# Side-chain changes in a minibinder against CheW

The target is CheW from Rhizobium meliloti, an adaptor protein that couples chemotaxis receptors to the kinase CheA. The site is built mainly from β-strands, bordered by loops and a short helical segment, and it mixes hydrophobic side chains with arginines and glutamates. The binder, a 63-residue miniprotein, lays two helices against it.

Target sequence: MTNAAKHLTNGGRELIAFRVGDQEFCVNIMAVREIRGWTPATPMPHAPAYVLGVINLRGAVLPIVDFSARLGMKAAEPTVRHVIIVAQVKSRVVGLLVDAVSDILTVSDRDIQPTPDIASDFERSFARGVLAIEGRMICLVELDSVFPSEEREAA

Starting binder sequence: GIPLTLREYIAVYLYFRGKVHDYLDQLEAEGKSPAEIERLAEEFSEEQSAAAQRMIEEMEANR

Modelled complex:
Amino acid sequence: MTNAAKHLTNGGRELIAFRVGDQEFCVNIMAVREIRGWTPATPMPHAPAYVLGVINLRGAVLPIVDFSARLGMKAAEPTVRHVIIVAQVKSRVVGLLVDAVSDILTVSDRDIQPTPDIASDFERSFARGVLAIEGRMICLVELDSVFPSEEREAA
Amino acid sequence: GIPLTLREYIAVYLYFRGKVHDYLDQLEAEGKSPAEIERLAEEFSEEQSAAAQRMIEEMEANR
Repeated sequence: MTNAAKHLTNGGRELIAFRVGDQEFCVNIMAVREIRGWTPATPMPHAPAYVLGVINLRGAVLPIVDFSARLGMKAAEPTVRHVIIVAQVKSRVVGLLVDAVSDILTVSDRDIQPTPDIASDFERSFARGVLAIEGRMICLVELDSVFPSEEREAA
Repeated sequence: GIPLTLREYIAVYLYFRGKVHDYLDQLEAEGKSPAEIERLAEEFSEEQSAAAQRMIEEMEANR
């Protein structure tokens, strides 16, 4: 049911929600290129532990980040139920392994609250804000922080 | 053709992911072994990913 006549400013957002463990997260759908199932990645020598490896997606080679491990949580044990969110981060296409994807959320800027003052350095590193919608507490993820910077990779 | 909106793209992917989850639930209900479930589901998941790409291309071509 859509509430009629609400005028969204330039801050209206469509987000895709996803889950790792009991935690719910979301990203702006503008960054998402594809959502697909887990497929085994080819390990990369010397990659950070949270990088599972690379996959070949229709000729493009992209790294896959274990989001649980990236957050400092228990590393994923990927199965066919796991999901890869294929995202464009600046000039690169990368994959984010998550437990499941849920739905598209339409929110306004006022629904987005700042990360709590007592939030850990961990949460401040990856969160742009928090949504409390319909009894759900959802962390809005800053994708640039999850994946290596293009500047570091280009160097 | 006119590109799909971002919402339309995501909805297509979610639709085909739902088919994969339903298939997995069916295989478990049929009592398939874990090894057989992994094998069958991997192939089916790849097929659904390809089907999503084809549906997107067809929708854009007809717009």

All structures and binding effects described here are predicted by computation, and none is measured. Each round mutates the parent, meaning the best design up to that point.

1. Glu46→Tyr and Gln53→Glu, both in helix 2, give a predicted loss. In the parent, Glu46 forms a salt bridge with target Arg36, and Gln53 rests against target Arg58. The mutant cannot be placed reliably on CheW, so its contacts are unknown. Removing the charge that pairs with Arg36 is a plausible cause, although the round does not separate the two mutations. The starting design remains the parent.

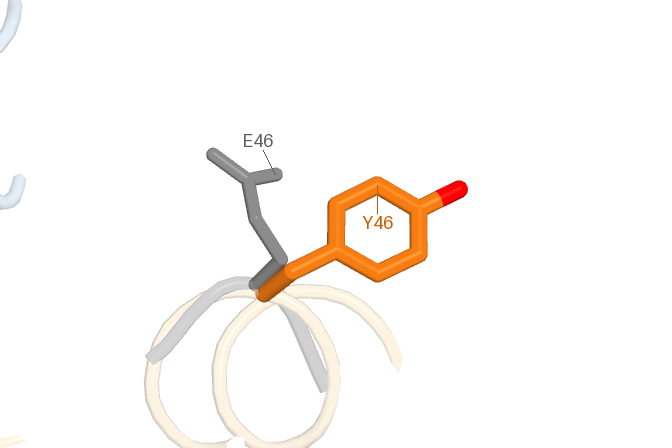
Glu46→Tyr is shown with the old binder laid onto the new pose, the old side chain gray and the new one orange, with blue reserved for target residues wherever close-ups include them. Here and below, any dashes link polar atoms that lie close in one sampled model; the text counts only contacts that most of the models share.

2. With Arg17→Leu in helix 1 and Glu42→Asn in helix 2, computed binding goes up sharply. Arg17 lies against target Arg36, whereas the leucine meets target Val83. Position 42 trades a glancing contact with target Val80 for packing against Pro40, and binder Glu38 picks up target Trp38. Replacing a like-charge pairing with a hydrophobic contact makes chemical sense, but either mutation could be responsible for the gain. Both are carried forward.

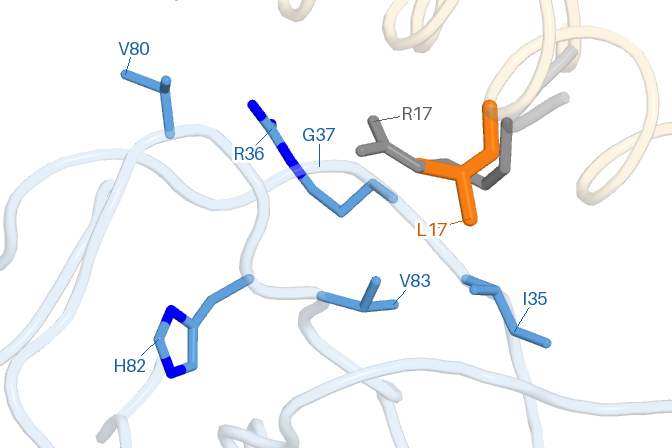
Arg17→Leu is shown with target Ile35, Arg36, Gly37, Val80, His82 and Val83.

3. Ile10→Leu in helix 1, together with Gln53→Glu, leaves predicted binding about the same. Ile10 reaches target Ile16, Ile29, Val32, Ile35 and Ile104, of which leucine keeps only Ile29 and Val32. Glu53 gains a salt bridge to target Arg58, but the glutamine's hydrogen bond to target Glu34 gives way to a close approach of negative charges. New contacts also appear between the N-terminal stretches of the two chains. These changes may cancel, and the parent stays.

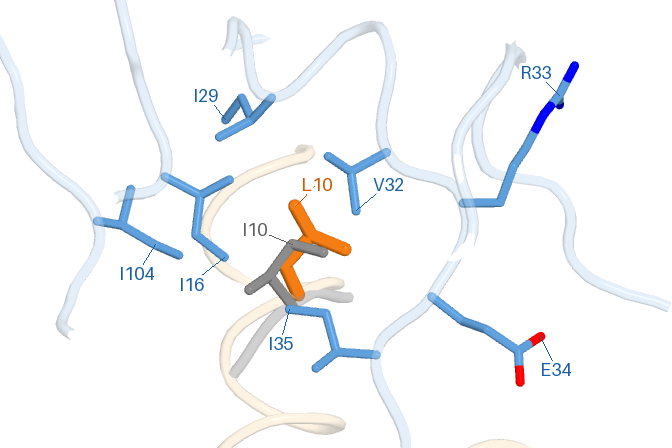
Ile10→Leu is shown among target Ile16, Ile29, Val32, Arg33, Glu34, Ile35 and Ile104.

4. Predicted binding is weaker after Asp25→Lys in helix 1. The aspartate forms a salt bridge with target Arg81, while the lysine finds no lasting partner. The reversal probably costs both by breaking that pair and by bringing positive charge near the arginine. New hydrogen bonds from helix 2 to target Trp38 and Thr39 evidently do not compensate, and Asp25 is retained.

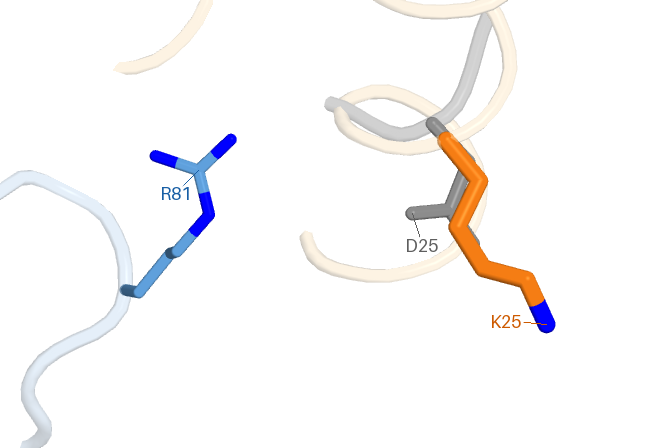
Asp25→Lys is shown beside target Arg81.

5. Ser49→Val in helix 2 brings a predicted gain. The serine only brushes target Glu34, Arg36, Leu57 and Arg58, whereas valine settles against Arg36. Arginine has an aliphatic stem below its charged tip, and a small hydrophobic group may cover it better than a hydroxyl does. Elsewhere, binder Arg7 and Tyr9 gain hydrogen bonds to the backbone of target Ile104 and Arg33, respectively. Val49 joins the parent.

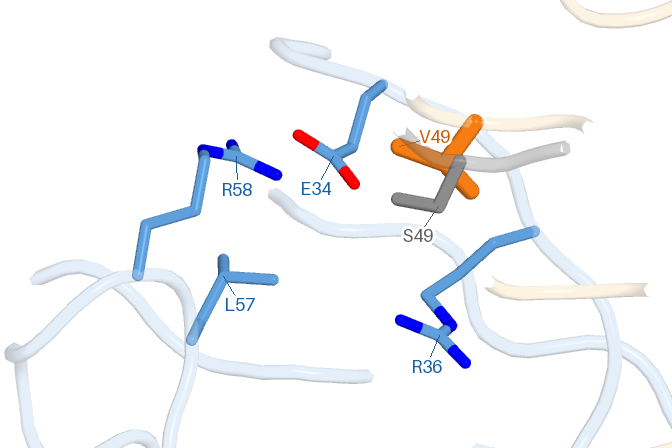
Ser49→Val is shown with target Glu34, Arg36, Leu57 and Arg58.

6. The Val49→Ile variant is inferior by the score. Both side chains lie against target Arg36, so the extra carbon finds no new partner. Contacts shift around the binder's N-terminus, and binder Arg7 loses its hydrogen bond to the backbone of target Ile104. Valine may simply be the better size, though the local contacts do not explain the difference. Val49 stays.

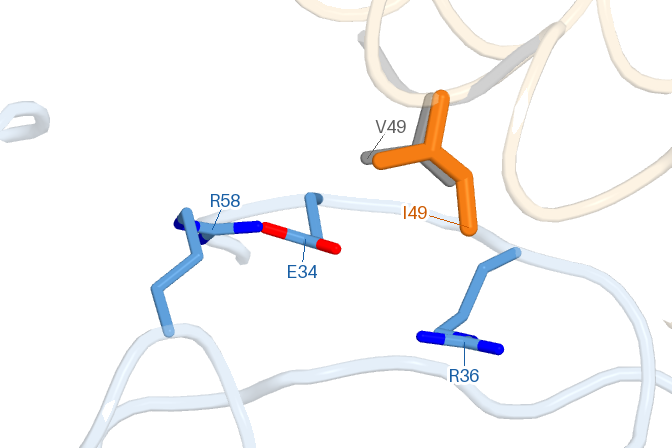
Val49→Ile is shown with target Glu34, Arg36 and Arg58.

7. With Asn42→Thr, computed binding goes down. In this background, either residue just grazes the target loop of Trp38, Thr39 and Pro40, which offers no clear explanation. The visible changes lie far off, around the start of helix 1, where Arg7 loses its packing against target Glu14 and Tyr9 its packing against target Arg33, while other contacts form. The parent keeps Asn42.

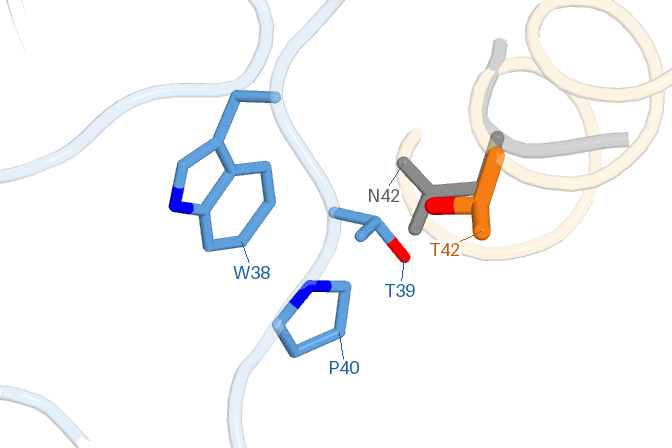
Asn42→Thr is shown next to target Trp38, Thr39 and Pro40.

8. Leu6→Ala and Tyr9→Arg, both early in helix 1, make predicted binding stronger. Alanine keeps the leucine's contacts with target Ile29 and Met30 and gives up Ala4. Tyr9 leans on target Arg33 and hydrogen-bonds to its backbone; arginine drops the packing but bonds to the backbone of both Val32 and Arg33. A guanidinium group is well suited to spanning backbone carbonyls, which may explain the gain, although neither mutation is tested alone. Both pass into the parent.

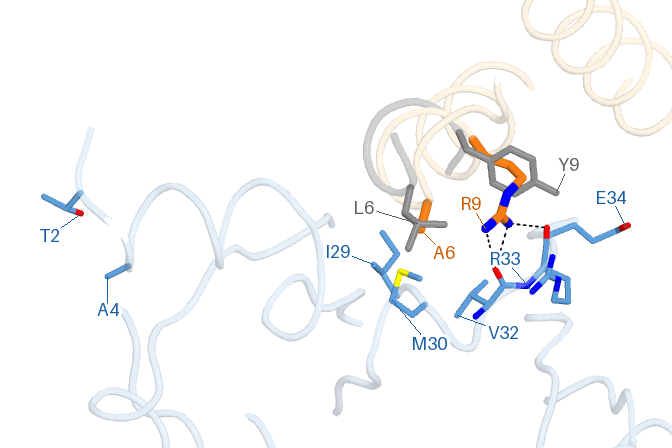
Leu6→Ala and Tyr9→Arg are shown with target Thr2, Ala4, Ile29, Met30, Val32, Arg33 and Glu34.

9. Ser45→Asn in helix 2 yields a slight predicted gain. Serine hardly reaches target Arg36 and Gly37, while asparagine sits against Gly37 and hydrogen-bonds to its backbone. Glycine leaves the main chain accessible, and the longer amide side chain seems able to take advantage of that. Asn45 is carried forward.

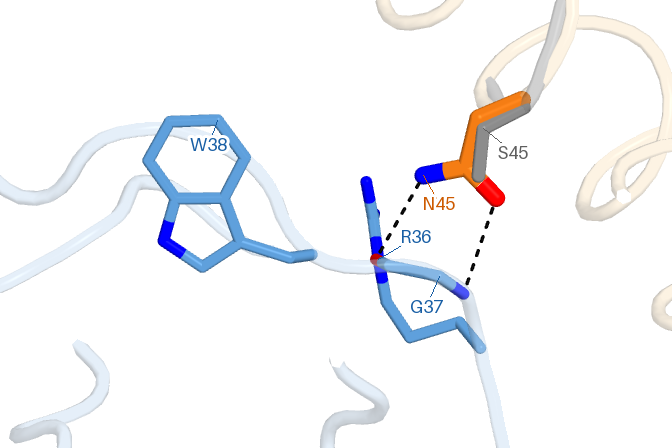
Ser45→Asn is shown with target Arg36, Gly37 and Trp38.

10. Tyr13→Glu in helix 1 and Glu38→Trp in helix 2 come out level with the parent by the score. Tyr13 covers target Glu34 and Ile35; the glutamate bonds to the Ile35 backbone but brings its charge close to Glu34. The new tryptophan keeps the contacts with target Trp38 and Val80 and adds Pro40, while helix 1 loses some packing elsewhere. Repulsion may offset the added contacts, or both positions may simply be tolerant. Neither mutation is kept.

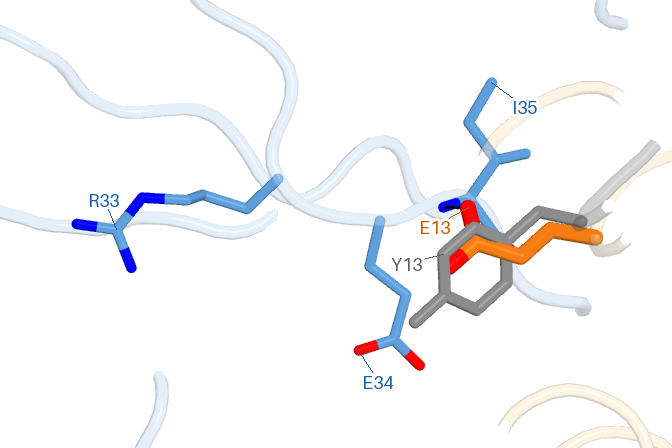
Tyr13→Glu is shown with target Arg33, Glu34 and Ile35.

11. Leu24→Ile in helix 1 makes no appreciable difference to computed binding. Both isomers rest against target Val80 and Arg81, which suggests that this loop accepts a hydrophobic neighbour of this size regardless of where it branches. Leu24 remains.

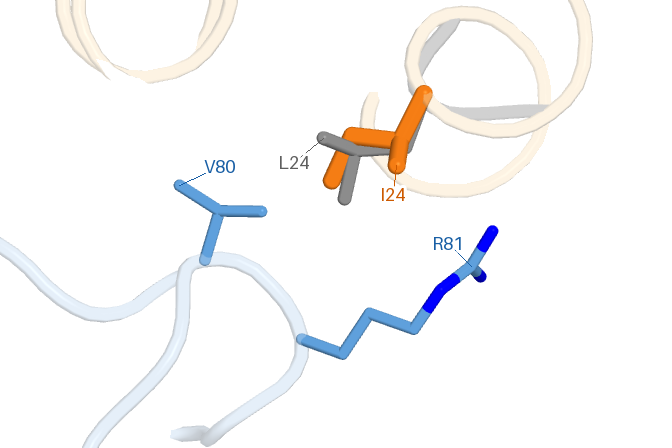
Leu24→Ile is shown beside target Val80 and Arg81.

12. After Leu17→Ile, predicted binding is essentially unchanged. The side chain switches from target Val83 to Ile35 and Arg36, and nearby binder Leu14 loses contact with target Ile35 and Ile104. Helix 2 meanwhile gains hydrogen bonds to target Trp38 and Thr39. The two aliphatic residues appear to offer different but comparable fits, and the parent keeps leucine.

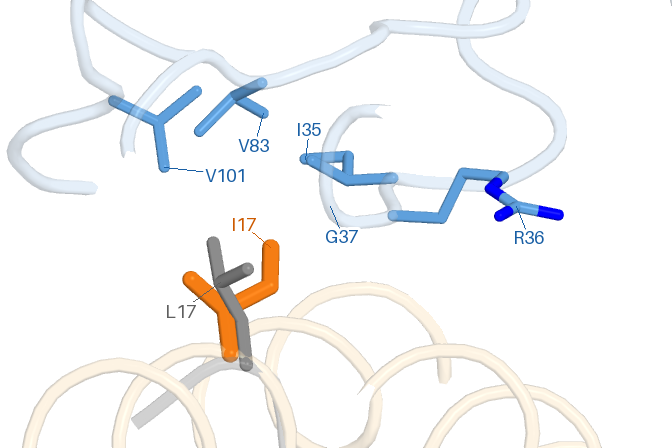
Leu17→Ile is shown among target Ile35, Arg36, Gly37, Val83 and Val101.

13. Asn45→Trp produces a large predicted loss. The indole lies over target Arg36 and Gly37, but the asparagine's hydrogen bond to the Gly37 backbone is gone. Binder Val49 also loses contact with target Arg36, as does Gln53 with target Arg58. Serine lacks the same hydrogen bond at only slight cost, so the likelier problem is bulk that disturbs the neighbouring turns of helix 2. Asn45 stays.

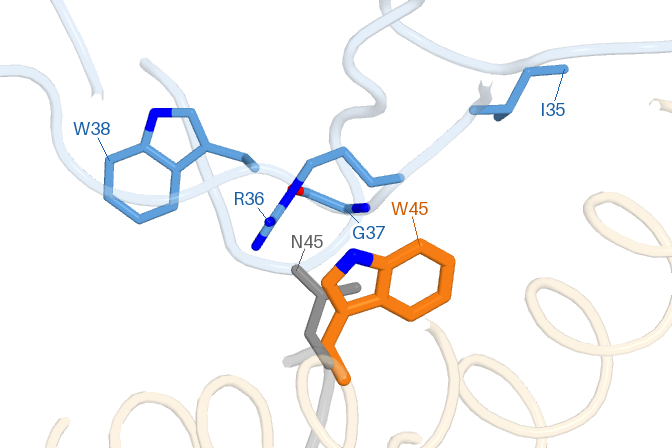
Asn45→Trp is shown with target Ile35, Arg36, Gly37 and Trp38.

14. With Tyr13→Asn and Glu38→Ile, computed binding holds about steady. Asparagine preserves the tyrosine's contacts with target Glu34 and Ile35 and adds a hydrogen bond to the Ile35 backbone. Isoleucine keeps target Val80 but loses target Trp38, and binder Ile10 and Leu14 come away from target Ile104. Taken with round 10, this suggests some latitude at positions 13 and 38, though compensation within each pair remains possible. The parent is unchanged.

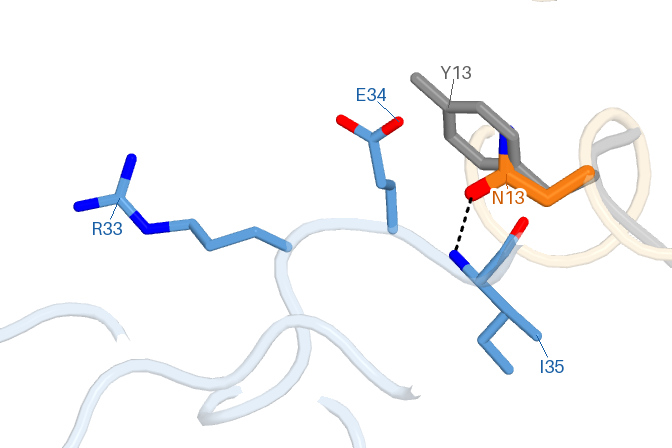
Tyr13→Asn is shown with target Arg33, Glu34 and Ile35.

The best design overall is the one from round 9, whose predicted binding is far stronger than that of the start and whose interface is modelled with confidence. It carries Leu6→Ala, Tyr9→Arg, Arg17→Leu, Glu42→Asn, Ser45→Asn and Ser49→Val.

Final binder sequence: GIPLTARERIAVYLYFLGKVHDYLDQLEAEGKSPAEIERLANEFNEEQVAAAQRMIEEMEANR

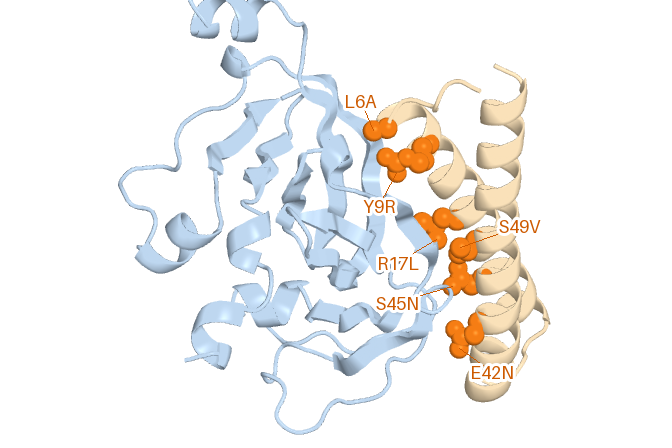
The whole final complex is shown with the target pale blue, the binder pale orange and the side chains that differ from the start as orange spheres.

Against this face of CheW, the predictions favor a hydrophobic stripe along helix 1. Binder Ala6, Ile10, Leu14 and Leu17 together cover target Ile29, Met30, Val32, Ile35, Val83, Val101 and Ile104, and Leu24 extends the stripe to target Val80. Leucine and isoleucine serve about equally at positions 17 and 24. Complementary charges surround this core in the model: binder Arg7 pairs with target Glu14, Asp25 and Glu28 with target Arg81, and Glu46 with target Arg36.

The predictions also favor side chains that can hydrogen-bond to accessible target backbone, namely asparagine at position 45 and arginine at 9, the latter tested only alongside Ala6. They prefer valine to serine or isoleucine at 49, and asparagine to threonine at 42, while positions 13 and 38 look more permissive. They argue against a positive charge at 25 and a bulky aromatic at 45 and, less certainly because the mutations come in pairs, against arginine at 17 or giving up the acid at 46.